The binder covers a mixed surface of the PspA-associated domain-containing protein from Bacillota, made up of an acid-rich loop, neighboring strands and loops, and an adjoining helical patch. Structures and outcomes alike are computed rather than measured, so every effect on binding is a prediction.

The target sequence, which may be one domain of the protein, is: MIIRVLTEGQYRLDGNALAELDAMDDSLLDAVGAGDEQQFAERLRQVVELVQTRGKRIPDDELVESDLVIPAPDTTLEEARELFAGYPRNLR

The starting design is a helical minibinder of 63 residues: SREEIEEFIREFEELLEEAKKTGDKKLFIRLWEMLNRSEITKKHPFLYVELERAVIKAAKENQ

The predicted pose of the binder on its target:
Amino acid sequence: MIIRVLTEGQYRLDGNALAELDAMDDSLLDAVGAGDEQQFAERLRQVVELVQTRGKRIPDDELVESDLVIPAPDTTLEEARELFAGYPRNLR
Amino acid sequence: SREEIEEFIREFEELLEEAKKTGDKKLFIRLWEMLNRSEITKKHPFLYVELERAVIKAAKENQ
Repeated sequence: MIIRVLTEGQYRLDGNALAELDAMDDSLLDAVGAGDEQQFAERLRQVVELVQTRGKRIPDDELVESDLVIPAPDTTLEEARELFAGYPRNLR
Repeated sequence: SREEIEEFIREFEELLEEAKKTGDKKLFIRLWEMLNRSEITKKHPFLYVELERAVIKAAKENQ
């Protein structure tokens, strides 16, 4: 699975790491629904950390389509709500 | 701002059309770099997805 972290790059993520990301995705959506800025920021940081540490970074000169787009690590809750309302890439 | 978004889109599309016409791989790499580093697309992921797909489609058609 090819994952774009906005402003950070593209990563290939497979296996157990992908399953862990799927579980974290539910937590991130829960934070958005709850309107809890601190919870959202922490969950987004955890998601990005998982992708960056467990994924293999794809070189910037390889043109590969993303299967999933994750907000930049410093994205606020308000910005994230626009992302989901604006028809963002399905996290699943 | 809205003006910055419109200028980014115009510049991107002009470069994309040139890349399609010439088949110049350097232009496709430049387009990719614009997407990867753009603060405009950071706040507009729907725009990012549309532009990413457009570059990939154009690159495939230009083989």

Binder helix 2 brings I29, W32 and N36 to the interface, and K42 on helix 3 pairs with target D74. Helix 4 supplies P45, Y48, V49, E52, R53 and I56, in a row running from target L6 and L83 to the acidic loop at target positions 60 to 66. All mutations are in the binder, and each variant is made from and compared with the current lead, initially the starting design.

## Variant 1: K43A

K43, on helix 3, only grazes target E79 and L83. K43A likely makes the design a looser binder than the current lead, and is not kept. The variant cannot be placed reliably on the target. Such marginal contacts hardly explain this, although the lysine's charge may suit the acidic target.

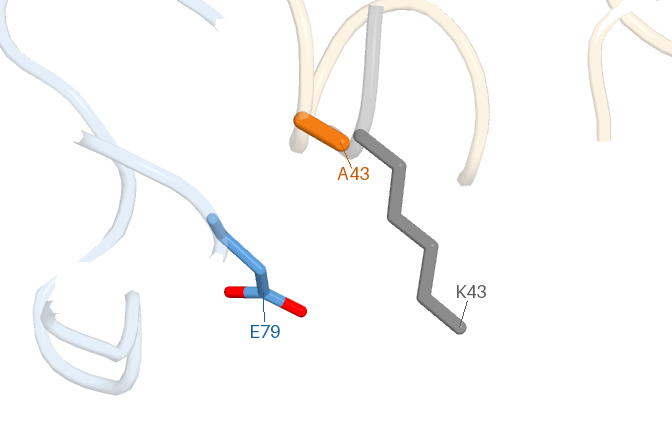
K43A beside target E79, with the old side chain in gray, the new one in orange and the target residue in blue. Throughout, dashed lines are the polar contacts of just the one model drawn; only those that persist from model to model count as bonds in the text.

## Variant 2: R53E

R53, on helix 4, forms a salt bridge with target E65. For R53E, the model expects binding to hold, and the lead is unchanged. The glutamate places one negative charge near another at no evident cost, suggesting that the original bridge contributes little.

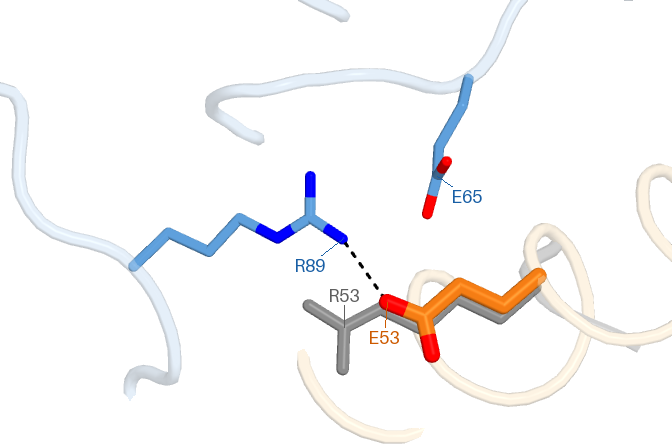
R53E with target E65 and R89.

## Variant 3: E3R/K25R/I56V

Neither E3 on helix 1 nor K25 on helix 2 contacts the target consistently, while I56 on helix 4 rests against target L63, V64 and E65. E3R/K25R/I56V is predicted to be strongly favorable for binding, and becomes the current lead.

R25 now hydrogen-bonds to the backbone of target D61, V56 retains target V64 and E65, and R3 has no lasting partner. Elsewhere, binder E52 gains a hydrogen bond to target Q10, and binder W32 loses its bond to the target E62 backbone. The arginine's hold on the loop is a plausible cause, but no mutation is tested alone.

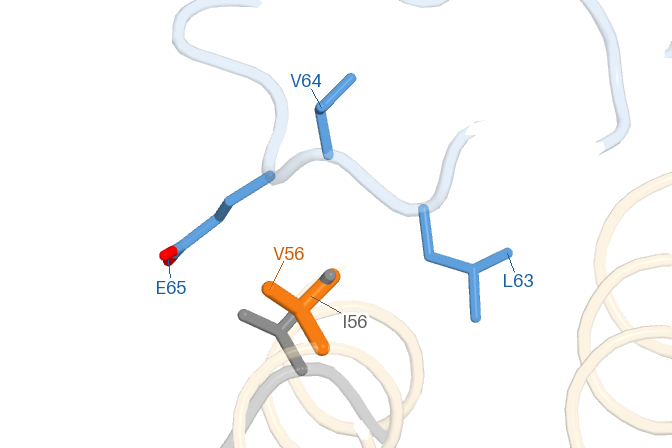
I56V with target L63, V64 and E65.

## Variant 4: V49Y

In the current lead, V49 on helix 4 just reaches target V69. V49Y is predicted to weaken binding greatly, and is discarded. The tyrosine does lie against target V69, and binder K43 gains a salt bridge to target D74, but the bonds from R25 to target D61 and from E52 to target Q10 disappear. The larger ring probably shifts how the binder sits.

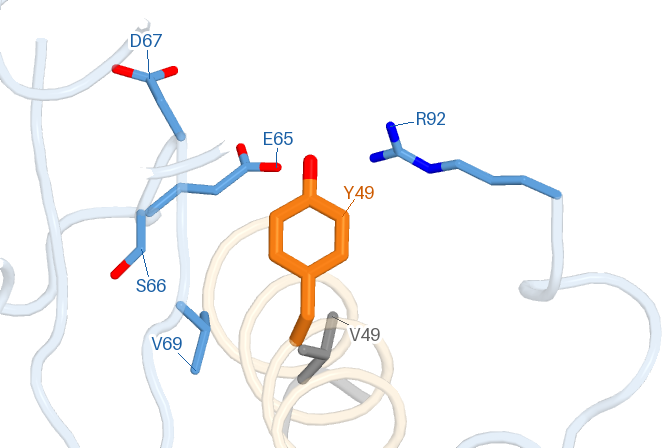
V49Y with target E65, S66, D67, V69 and R92.

## Variant 5: N36W/Y48D

N36 on helix 2 and Y48 on helix 4 both hydrogen-bond to target R4, and the tyrosine also lies against target R4, L6 and V69. N36W/Y48D likely makes a far looser binder, so the lead stands. No dependable bound arrangement emerges. Replacing a small amide with a bulky ring, and an aromatic ring with a short acid, could each disrupt this region.

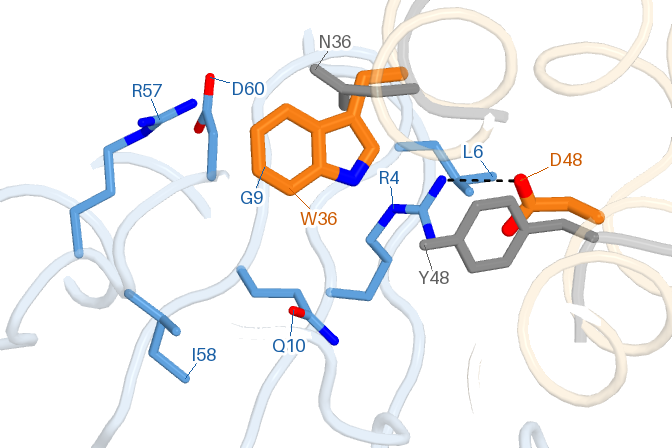
N36W/Y48D with nearby target residues, including R4, L6 and Q10.

## Variant 6: L35I

L35, on helix 2, has no persistent contact with the target. For L35I, the model expects binding to rise, and the mutation is carried forward. The isoleucine has no such contact either. However, W32 gains a hydrogen bond to the target D60 backbone and V49 settles onto target V69, while E52 loses its bond to target Q10. The effect seems indirect, perhaps arising from altered packing between the binder's helices.

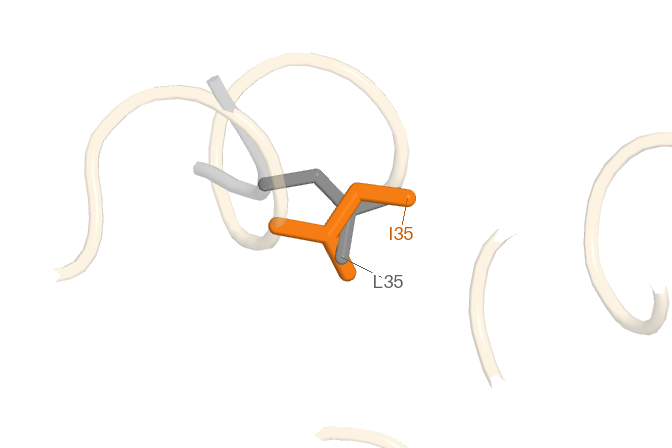
L35I, with no target residue close enough to be drawn.

## Variant 7: K43Y

K43 now lies at the fringe of target L83. K43Y is predicted to be unfavorable for binding, and is dropped. The tyrosine only brushes target E79 and L83, and binder P45 loses contact with target L6. Since a small and a large neutral replacement both fare worse, the positive charge may be what matters.

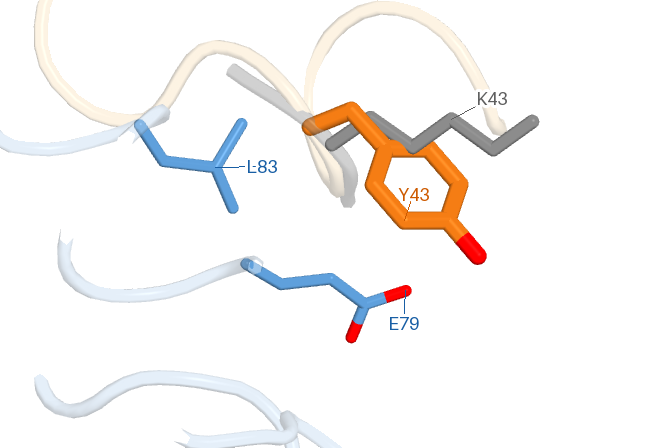
K43Y with target E79 and L83.

## Variant 8: Y48F

Y48 hydrogen-bonds to target R4 and rests on target R4, L6 and V69. Y48F, which removes only the hydroxyl, weakens predicted binding and is not retained. The ring still meets target R4 and L6, but the hydrogen bond and the contact with target V69 are gone. The hydroxyl therefore appears useful, possibly positioning the ring as well as engaging the arginine.

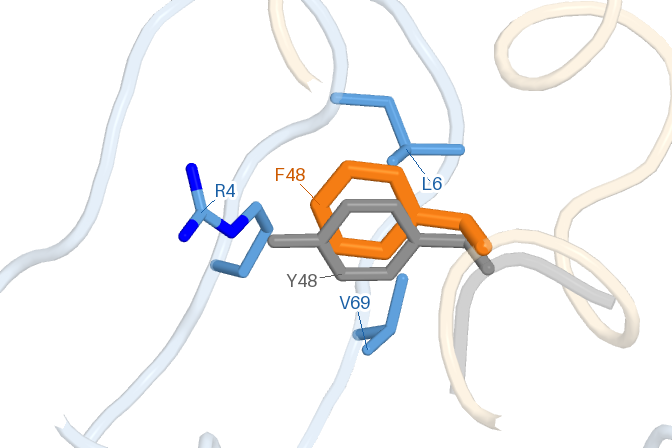
Y48F with target R4, L6 and V69.

## Variant 9: N36E/P45Y/V49M

N36 bonds to target R4, while on helix 4, P45 sits against target L6 and L83 and V49 against target V69. N36E/P45Y/V49M likely gives a much looser binder, and the lead is kept. The model finds no convincing placement for it. Enlarging two compact residues may crowd the interface, consistent with V49Y, although the new charge at position 36 could also contribute.

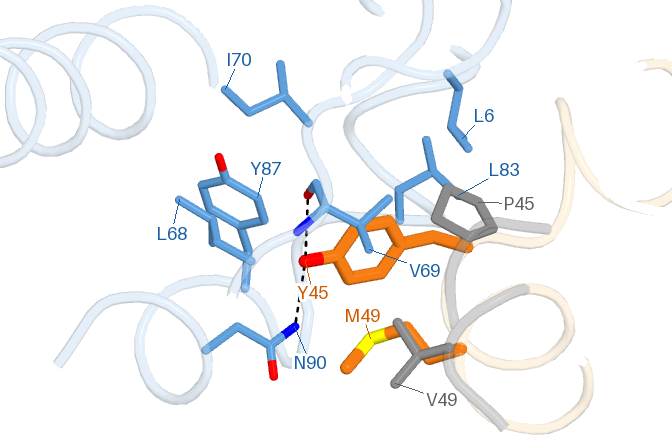
P45Y/V49M with nearby target residues, including L6, V69, L83 and Y87.

## Variant 10: E52K/R53L

E52 lies against target E65 and S66, hydrogen-bonding to both the backbone and side chain of the serine, and R53 pairs with target E65. For E52K/R53L, the model expects binding to fall sharply, and the variant is set aside. Its bound position is uncertain. Because position 53 tolerates even charge reversal, E52K is the likelier cause, as a lysine side chain cannot accept hydrogen bonds as glutamate does.

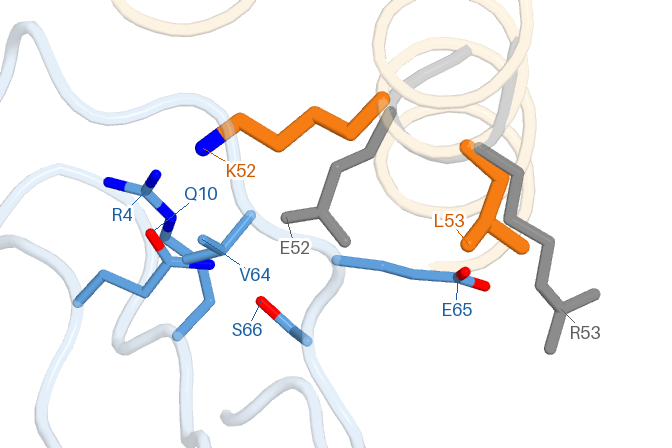
E52K/R53L laid onto the earlier design's pose, with target R4, Q10, V64, E65 and S66.

## Variant 11: Y48I/R53Y

Y48 spans target R4, L6 and V69, and R53 forms its salt bridge with target E65. Y48I/R53Y is computed to be unfavorable for binding, and is not adopted. I48 reaches only target L6, and Y53 touches target E65 without a charge pair. W32 rearranges its contacts, while P45 loses target L6 and V49 loses target V69. Given Y48F, the missing tyrosine at position 48 is the more probable explanation.

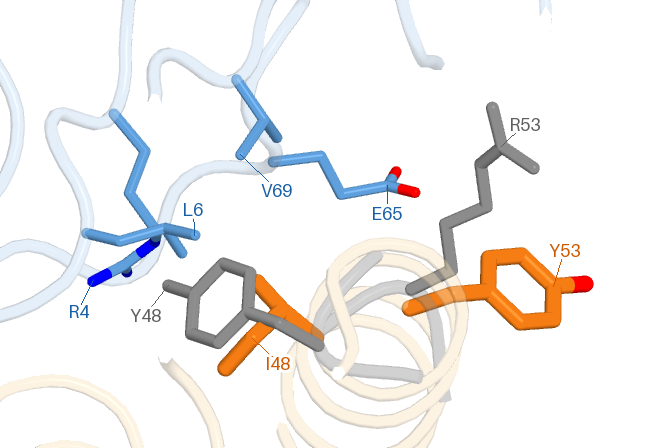
Y48I/R53Y with target R4, L6, E65 and V69.

## Variant 12: W32Y/F46A/R53K

W32 bonds to the target D60 backbone and covers target L63. On helix 4, F46 meets target G86 and Y87, and R53 pairs with target E65. W32Y/F46A/R53K leaves predicted binding about unchanged, and the lead stays.

Y32 keeps target L63 and hydrogen-bonds to target R4, Q10 and the V64 backbone. A46 has no stable contact, K53 touches target E65 without a salt bridge, and binder I29 loses target D61. Gains and losses may cancel, or each may be small.

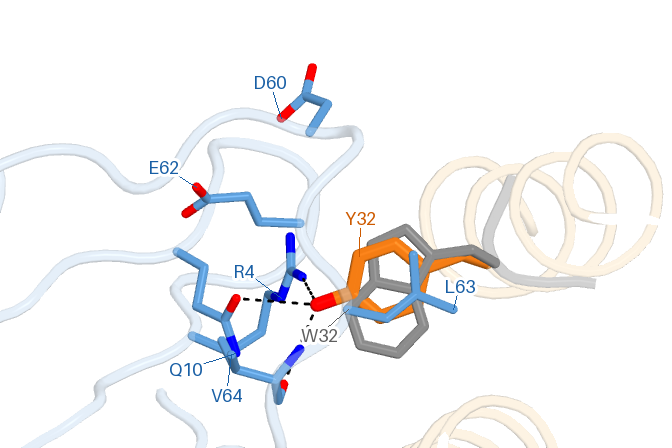
W32Y with target R4, Q10, D60, E62, L63 and V64.

## Variant 13: F46W

F46 rests against target G86 and Y87. F46W likely makes the binder neither tighter nor looser, and is not carried forward. The tryptophan contacts target N90 instead, which suggests that this position can exchange partners with little consequence.

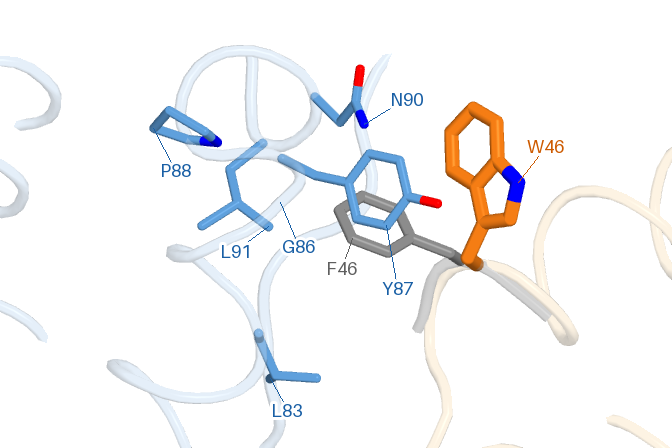
F46W with nearby target residues, including G86, Y87 and N90.

## Variant 14: V55I/A59F

V55 and A59, toward the end of helix 4, each make only glancing contact with target L63. For V55I/A59F, the model expects binding to rise, and this variant becomes the current lead. I55 remains marginal, whereas F59 lies against target L63. Burial of this loop leucine by the new ring is a reasonable explanation, though a contribution from I55 cannot be excluded.

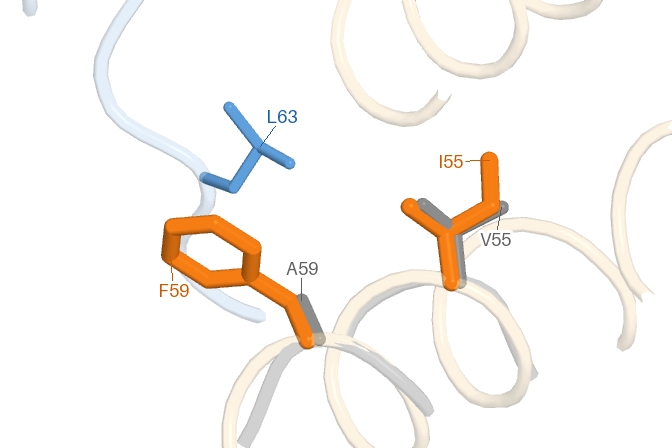
V55I/A59F with target L63.

## Variant 15: W32Y

W32 still bonds to the target D60 backbone and covers target L63. Made alone, W32Y is predicted to weaken binding severely, and is rejected. The tyrosine again keeps target L63 and bonds to target R4, Q10 and the V64 backbone, but binder N36 now loses its bond to target R4.

The new bonds may not compensate for displacing N36 and giving up the larger ring. Variant 12 tolerates the same mutation with different companions and an earlier lead, so its cost appears to depend on context.

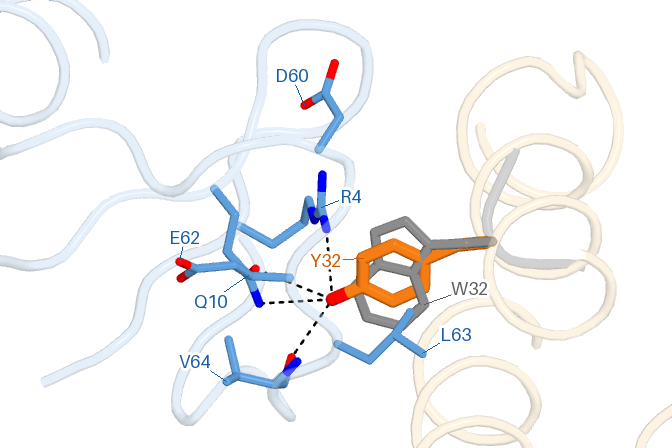
W32Y among target R4, Q10, D60, E62, L63 and V64.

## Variant 16: R25N/P45R/V56L

R25 bonds to the target D61 backbone, P45 sits on target L6 and L83, and V56 meets target V64 and E65. R25N/P45R/V56L is predicted to be highly unfavorable for binding, and the lead is retained.

N25 loses its hold on the loop, and L56 trades target V64 for L63. R45 leaves target L6, lies against target V69 and L83, and bonds to the backbones of target V69 and N90. Target R4 loses both its hydrogen bond with binder N36 and a salt bridge with binder E52, and binder I29 leaves target D61. These scattered losses suggest a shifted interface that cannot be assigned to one mutation.

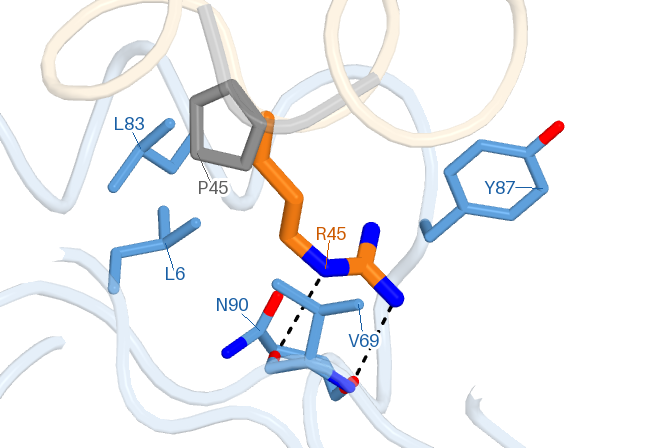
P45R with target L6, V69, L83, Y87 and N90.

## Variant 17: F46L/R53K

F46 contacts target Y87, and R53 pairs with target E65. F46L/R53K leaves modelled binding essentially unchanged, so the lead stands. L46 merely skims target L83, and K53 touches target E65 without the salt bridge. Neither original contact appears essential, in keeping with variants 2, 12 and 13.

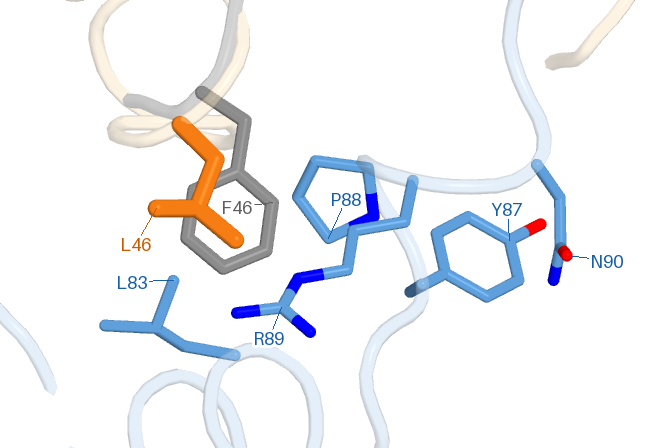
F46L with target L83, Y87, P88, R89 and N90.

## The resulting design and its interface

The best design overall is variant 14, which carries E3R/K25R/L35I/V55I/I56V/A59F and is predicted to bind far better than the starting design, with a confidently modelled interface.

Its sequence is: SRREIEEFIREFEELLEEAKKTGDRKLFIRLWEMINRSEITKKHPFLYVELERAIVKAFKENQ

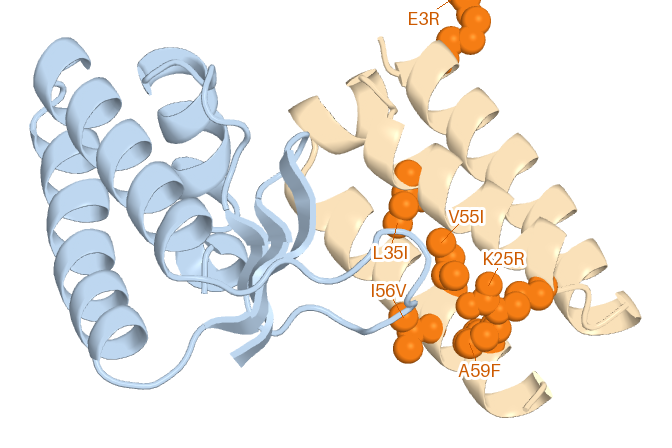
The whole final complex, with the target in pale blue, the binder in pale orange and the side chains that differ from the start as orange spheres.

The predictions favor a binder that surrounds target R4 with polar partners: asparagine at position 36, tyrosine at 48 and glutamate at 52, which also engages target S66. The evidence is most direct for Y48, where even loss of the hydroxyl is costly. Along the acidic loop, they favor backbone hydrogen bonds from R25 and W32, hydrophobic cover of target L63 by I29, W32 and F59, and valine at 56. R25, V56 and F59 are supported only in combination with other mutations, whereas isoleucine at 35 helps by itself, apparently indirectly.

Compact nonpolar residues at binder positions 45 and 49 seem to suit target L6, V69 and L83, and lysine is preferred at 43. Binder K42 keeps its salt bridge with target D74 but is untested, while positions 46 and 53 accept several side chains. The predictions argue against bulk at 49, neutral replacements at 43, tyrosine at 32 in the final design, and changes that strip target R4 of its existing partners, even when they add contacts elsewhere.